# Antibody variants against UPF0297 protein Cphy_2298

The target is UPF0297 protein Cphy_2298 from Lachnoclostridium phytofermentans.

Target sequence: MQEINNTQYFRVQKQPEIVVKDVIDIVYLALTEKGYNPVNQIVGYIMSGDPTYITNHRNARSLIMKVERDEILEELMHYYIDNHLKRR

Starting antibody Fv, numbered sequentially along each chain: VH: QITLKESGPTLVKPTQTLTLTCSFSGFSLSDPGIAVGWIRQPPGKALEWLALINDYGSASHTTSLKTRLTISKDTSKNQVVLTMTNMDPVDTATYYCARIELSKDTHSKIPKIWGQGTTVTVSS VL: ELVLTQPPSVSAAPGQKVTISCSGSSSNSGRLVASWYQQLPGTAPKLLIYDNNKRASGIPDRFSGSKSGTSATLGITGLQTGDEADYYCGTFDVPGFASVFGGGTELTVL

Structure prediction before any mutation:
Amino acid sequence: MQEINNTQYFRVQKQPEIVVKDVIDIVYLALTEKGYNPVNQIVGYIMSGDPTYITNHRNARSLIMKVERDEILEELMHYYIDNHLKRR
Amino acid sequence: QITLKESGPTLVKPTQTLTLTCSFSGFSLSDPGIAVGWIRQPPGKALEWLALINDYGSASHTTSLKTRLTISKDTSKNQVVLTMTNMDPVDTATYYCARIELSKDTHSKIPKIWGQGTTVTVSS
Amino acid sequence: ELVLTQPPSVSAAPGQKVTISCSGSSSNSGRLVASWYQQLPGTAPKLLIYDNNKRASGIPDRFSGSKSGTSATLGITGLQTGDEADYYCGTFDVPGFASVFGGGTELTVL
Repeated sequence: MQEINNTQYFRVQKQPEIVVKDVIDIVYLALTEKGYNPVNQIVGYIMSGDPTYITNHRNARSLIMKVERDEILEELMHYYIDNHLKRR
Repeated sequence: QITLKESGPTLVKPTQTLTLTCSFSGFSLSDPGIAVGWIRQPPGKALEWLALINDYGSASHTTSLKTRLTISKDTSKNQVVLTMTNMDPVDTATYYCARIELSKDTHSKIPKIWGQGTTVTVSS
Repeated sequence: ELVLTQPPSVSAAPGQKVTISCSGSSSNSGRLVASWYQQLPGTAPKLLIYDNNKRASGIPDRFSGSKSGTSATLGITGLQTGDEADYYCGTFDVPGFASVFGGGTELTVL
């Protein structure tokens, strides 16, 4: 099932917008390069709201703060449902 | 070499405001994943967490004392300041500051390096 | 909200092993990440163990830590009279954005 979201409209628009998946990808890379466990750090940020869980490397801290934490959770849940639950 | 040292008055009267300074060297509070916090210990009693301030500049305070505590930092001076209003004899304790590190492997924040402590007596 | 509970005291003879428990009160307590501190009389606390089982720099391997569910354990083998101290467990309560300490355990050697 395909949900309608702003991603399709972003691809039609000429102006760049922040894509939650791309934010997660960059934050993962930045945390990994600095030797952090990305799962634990991202979970710490989501649960506490404390951006210091996210490294400044690659501007990852600034980037993750441009999306809401519930948007991150929603992206992750869509991925899990689509890839692990709907394939029954 | 990382060190922290607490300074401030050792005797205050009830209702006065206590101001304690943590002066540290060997690191910067602008270093990512670092915080400085305060813990106190009344004579013969357990450790009690009070407050921290992190590298982003966000502060957290123990709920029971939140209205009495203020924590601030001066990154250029390598100092963190704790202010506690309306002091009472039950606030008599040794006050420690500590360098708190974000674990790279877990979501934990760990007070790894402690100052020697400063004893504050609240008495008439 | 999170409370860490320790026994008030433990004792054992020199050369023996002792364990000190630390139990969390949280319903989500499978996520306990414990640290352990030694406080010798008249001194500041010193970190022994962090991340449940990692020794801090300079801590001898006769100090060990483990975790099972909501409970953490500090183990000390080859007890020495110099180990006589108060021992605290601690954790960082991520949702509460706060450190939490246990009530402390007085270790008596002899």

All structures and binding effects here are predictions from modelled interfaces, not measurements.

1. Problem: What happens with heavy-chain Y to L at position 56 (CDR-H2) and T to Y at position 106 (CDR-H3)? Solution: The variant comes out behind in the prediction, so the start remains the reference. Originally, heavy-chain Y56 rests against target P51 and M65, while heavy-chain T106 grazes target N40 and Q41. The variant cannot be placed reliably, so its contacts explain nothing.

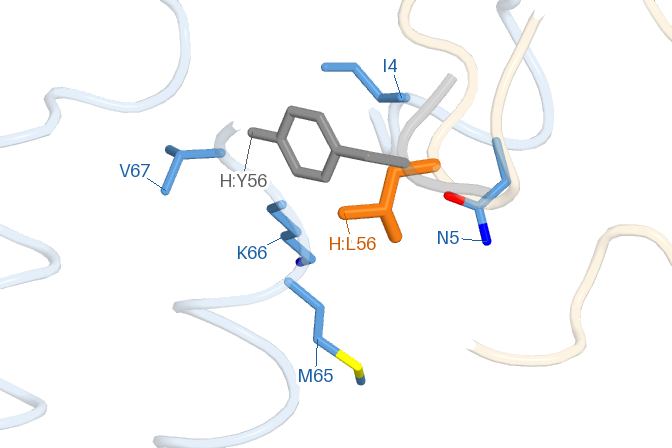
Heavy-chain Y to L at position 56 near target M65, K66 and V67, with the old binder overlaid on the new pose (old side chain gray, new orange, target blue). Here and below, any dashes link polar atoms that lie close in one sampled model; a bond that most other predictions lack is treated as absent in the text.

2. Problem: What about heavy-chain P to E at position 32 (CDR-H1) with Y to N at position 56? Solution: Predicted affinity is much higher, and this becomes the reference. Where proline hardly reaches the target, glutamate hydrogen-bonds to target Y36, T55 and the N56 backbone. Heavy-chain position 56 trades target P51 and M65 for T52. The heavy-chain S103 and T106 backbones gain hydrogen bonds to target Q41, while heavy-chain N54 loses one to target D50. The new polar network plausibly helps, but neither mutation can be credited alone.

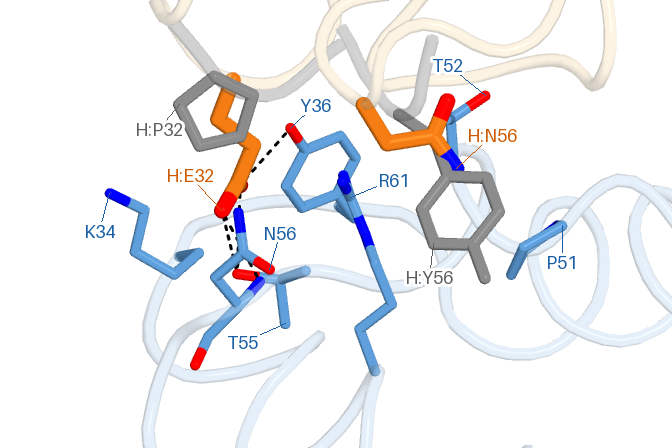
Heavy-chain P to E at position 32 and Y to N at position 56, with target Y36, T52, T55 and N56.

3. Problem: How does heavy-chain H to M at position 107, in CDR-H3, fare? Solution: It is predicted to stabilize the complex and is carried forward. The backbone hydrogen bond to target Y53 persists, while packing moves from that ring to target N40, V43 and G44. Flexible, nonpolar methionine may fit this helical surface better than histidine.

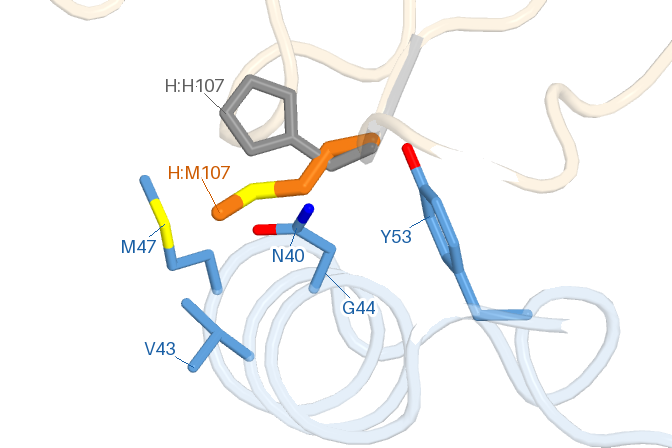
Heavy-chain H to M at position 107, with target N40, V43, G44 and Y53.

4. Problem: What does light-chain F to Y at position 92, in CDR-L3, do? Solution: Predicted affinity is essentially unchanged, and the reference stands. Either ring only skims target Y53, and the added hydroxyl finds no partner on the target.

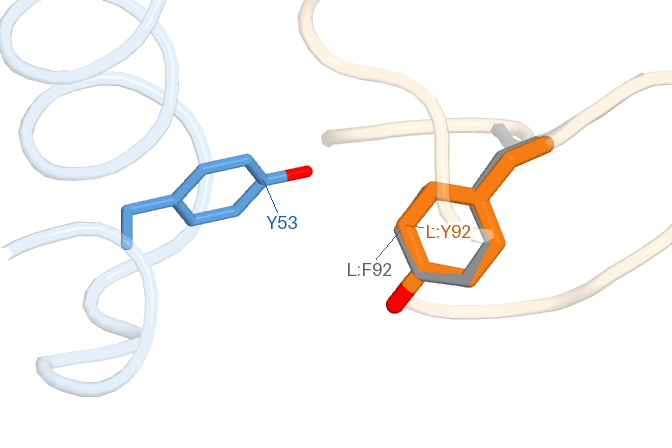
Light-chain F to Y at position 92, beside target Y53.

5. Problem: What follows from heavy-chain M to P at position 107? Solution: The two come out about level in the prediction, so methionine stays. Proline gives up target V43 and G44 but lies against N40 and Y53, keeping the backbone hydrogen bond to the latter. Contact with the ring may offset the lost packing.

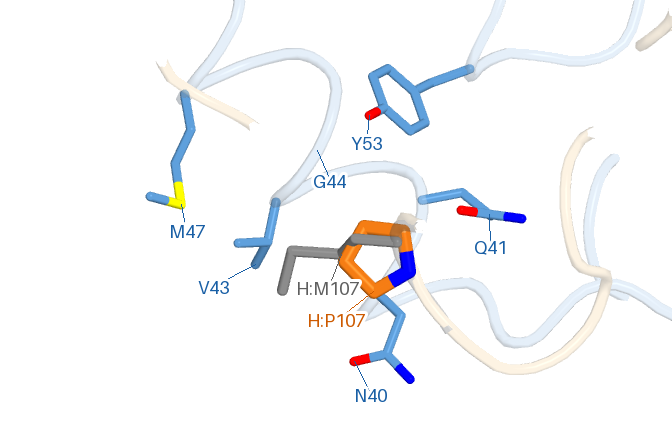
Heavy-chain M to P at position 107, with target N40, V43, G44 and Y53.

6. Problem: What if heavy-chain CDR-H2 takes N to L at position 54 and N to D at position 56? Solution: The pair is strongly disfavored by the calculation and is dropped. Leucine still meets target T52 but cannot replace asparagine's hydrogen bond to target D50. Aspartate leaves T52 for a salt bridge with target R61, while heavy-chain D55 loses its own. The pose shifts, and heavy-chain E32 loses its bond to the target N56 backbone. The neighboring aspartates may be competing for one arginine, though neither mutation is isolated.

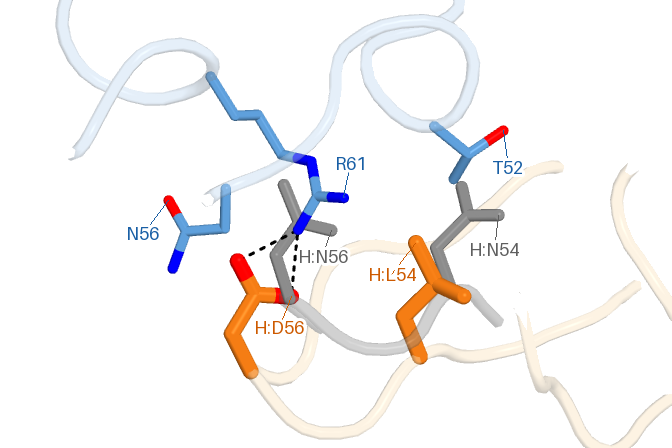
Heavy-chain N to L at position 54 and N to D at position 56 near target T52, N56 and R61, with the old binder overlaid on the new pose.

7. Problem: How does heavy-chain E to D at position 32 compare? Solution: The modelled interaction gets weaker, so glutamate stays. Aspartate keeps the bonds to target T55 and the N56 backbone and adds a salt bridge with target R61, but loses target Y36. Contacts with target G44, D50 and Y53 also lapse elsewhere. With charge unchanged, glutamate's longer reach seems to matter.

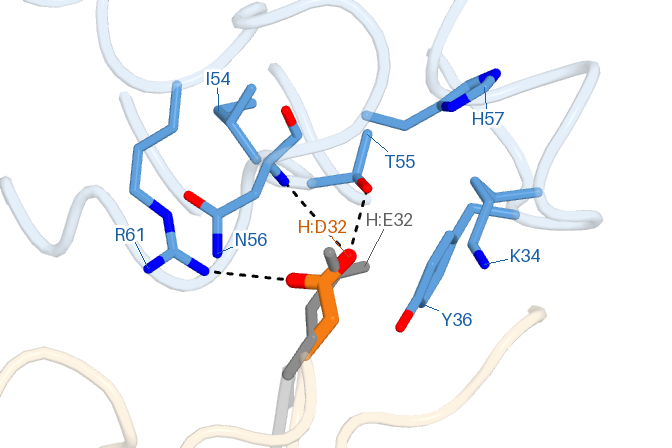
Heavy-chain E to D at position 32, with target Y36, T55, N56 and R61.

8. Problem: What comes of heavy-chain K to L at position 109 (CDR-H3) with light-chain F to N at position 97 (CDR-L3)? Solution: Predicted affinity is far lower, and neither is kept. Lysine hydrogen-bonds to target T52 and lies along Y53, whereas leucine scarcely meets either. Asparagine gains a hydrogen bond to target D50 but forfeits phenylalanine's packing against target S48 and Y53. Lost packing and less positive charge near D50 could both contribute.

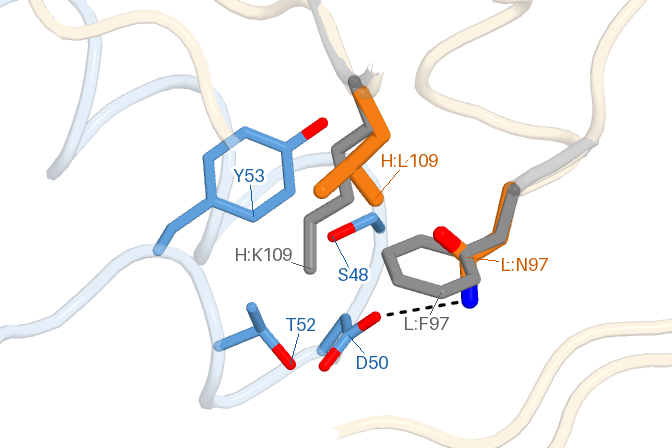
Heavy-chain K to L at position 109 and light-chain F to N at position 97, with target S48, D50, T52 and Y53.

9. Problem: What about light-chain F to R at position 97? Solution: This variant comes out ahead in the prediction and becomes the reference. Arginine retains packing against target S48 and D50, gives up Y53, and hydrogen-bonds to the target S48 and G49 backbones. Its long, positive side chain probably suits backbone carbonyls beside an acidic residue.

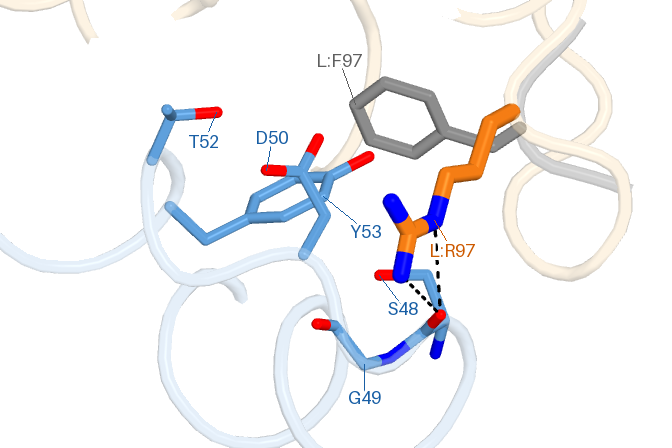
Light-chain F to R at position 97, with target S48, G49 and D50.

10. Problem: How does heavy-chain D to T at position 105, in CDR-H3, fare? Solution: The calculation has no clear preference, and aspartate stays. Both residues bond to target N40 through their backbone, which may explain why the side chain matters little.

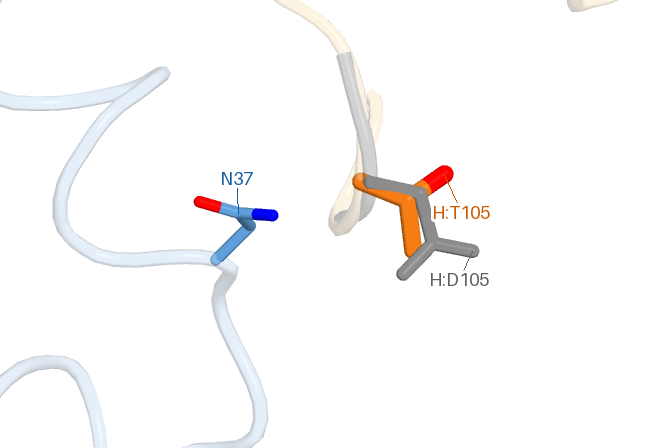
Heavy-chain D to T at position 105, near target N37.

11. Problem: What happens with heavy-chain N to Y at position 54 and light-chain R to N at position 97? Solution: Together they are predicted to destabilize the complex greatly, and the reference stands. Tyrosine still touches target T52, while the new asparagine exchanges arginine's bonds to the target S48 and G49 backbones for one to D50. Heavy-chain D55 loses its salt bridge with target R61, and heavy-chain E32 its bond to the target N56 backbone. Those two losses echo variant 6, suggesting that bulk at position 54 disturbs its neighbors, although the mutations' effects cannot be separated.

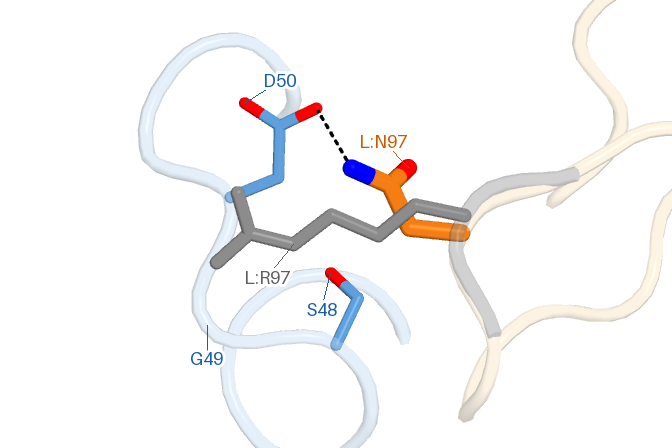
Light-chain R to N at position 97, with target S48, G49 and D50.

12. Problem: What results from heavy-chain N to S at position 56 with light-chain P to L at position 95 (CDR-L3)? Solution: Predicted affinity is lower, so both are dropped. The shorter serine only brushes target T52, where asparagine sits snugly, while leucine preserves proline's contact with target M47. Looser packing or a more flexible light-chain loop could be responsible.

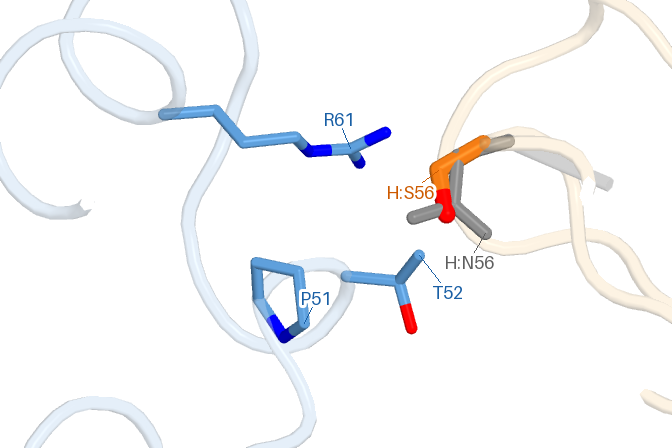
Heavy-chain N to S at position 56, with target P51, T52 and R61.

13. Problem: What does heavy-chain M to T at position 107 do? Solution: The modelled interaction is about as strong, and methionine remains. Threonine keeps the packing against target N40 and the backbone bond to target Y53 without covering V43 or G44. As with proline, that extra coverage appears dispensable.

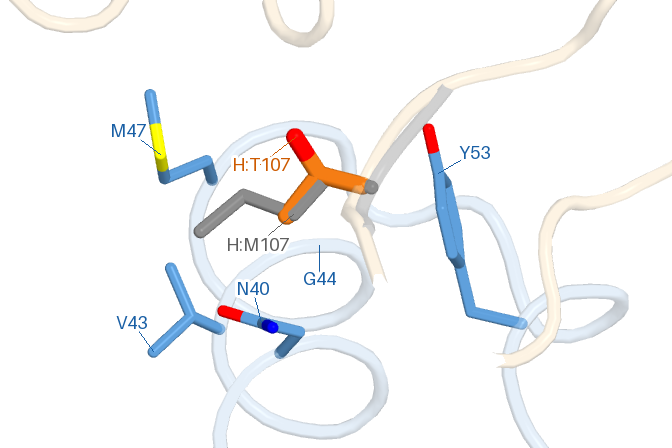
Heavy-chain M to T at position 107, with target N40, V43, G44 and Y53.

14. Problem: How does heavy-chain T to N at position 106 compare? Solution: It roughly ties in the prediction and is not adopted. Both residues have only glancing contact with target N40 and Q41, so little seems to depend on this swap. Heavy-chain M107 loses its backbone bond to target Y53 without evident cost.

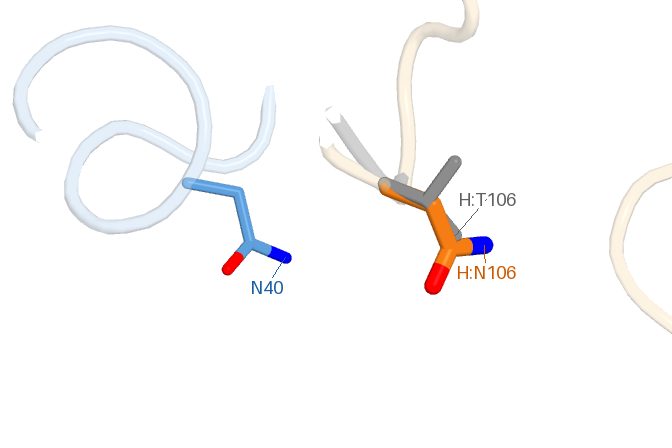
Heavy-chain T to N at position 106, near target N40.

15. Problem: What follows from light-chain P to S at position 95? Solution: Predicted affinity holds about steady, and proline stays. Serine merely grazes target M47 and S48, so proline's packing against M47 is either minor or offset by new contacts, such as light-chain V94 against target Y53.

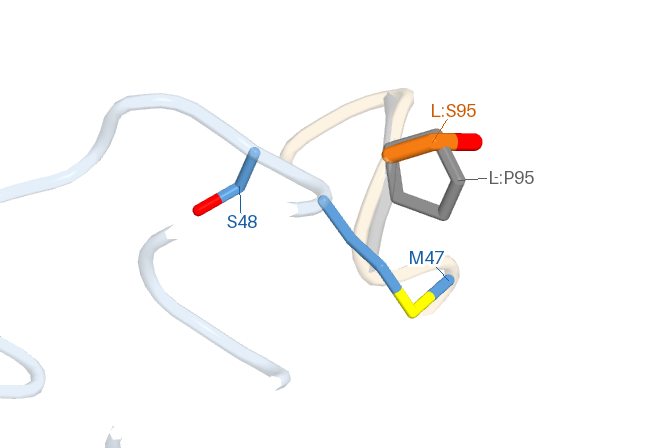
Light-chain P to S at position 95, with target M47 and S48.

The best design overall is variant 9, which comes out far ahead of the start in the prediction and has a confidently modelled interface. It carries heavy-chain P to E at position 32, Y to N at position 56 and H to M at position 107, plus light-chain F to R at position 97.

Final sequence: VH: QITLKESGPTLVKPTQTLTLTCSFSGFSLSDEGIAVGWIRQPPGKALEWLALINDNGSASHTTSLKTRLTISKDTSKNQVVLTMTNMDPVDTATYYCARIELSKDTMSKIPKIWGQGTTVTVSS VL: ELVLTQPPSVSAAPGQKVTISCSGSSSNSGRLVASWYQQLPGTAPKLLIYDNNKRASGIPDRFSGSKSGTSATLGITGLQTGDEADYYCGTFDVPGRASVFGGGTELTVL

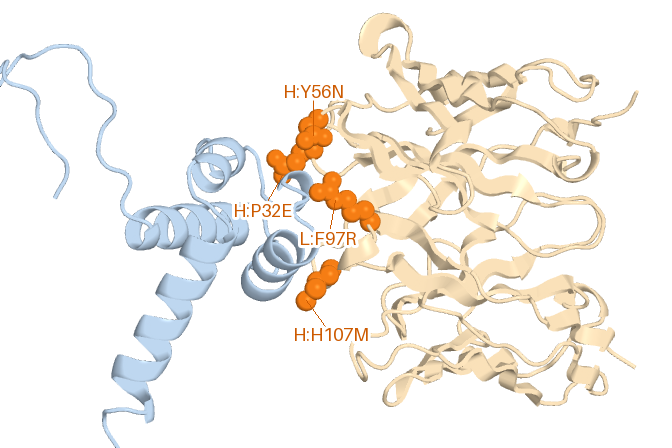
The whole final complex, with the target pale blue, the binder pale orange and side chains that differ from the start as orange spheres.

What, then, does this target want? The predictions favor long polar side chains at two sites: glutamate at heavy-chain position 32, spanning target Y36, T55 and N56, and arginine at light-chain position 97, reaching the target S48 and G49 backbones. Complementary charges accompany them, with heavy-chain K109 at target D50 and heavy-chain D55 at target R61. Asparagines at heavy-chain positions 54 and 56 appear to suit target T52.

Heavy-chain L102 supplies nonpolar packing against target Y36 and Y53, and heavy-chain residues 103 to 105 use their backbones to bond with target N37, N40 and Q41. At heavy-chain position 107, methionine, proline and threonine all contact target N40 and fare alike in the calculation.

The predictions argue against shortening heavy-chain E32. With less certainty, because the mutations come in pairs, they also disfavor bulk at heavy-chain position 54, aspartate or serine at heavy-chain position 56, loss of heavy-chain K109, and asparagine at light-chain position 97.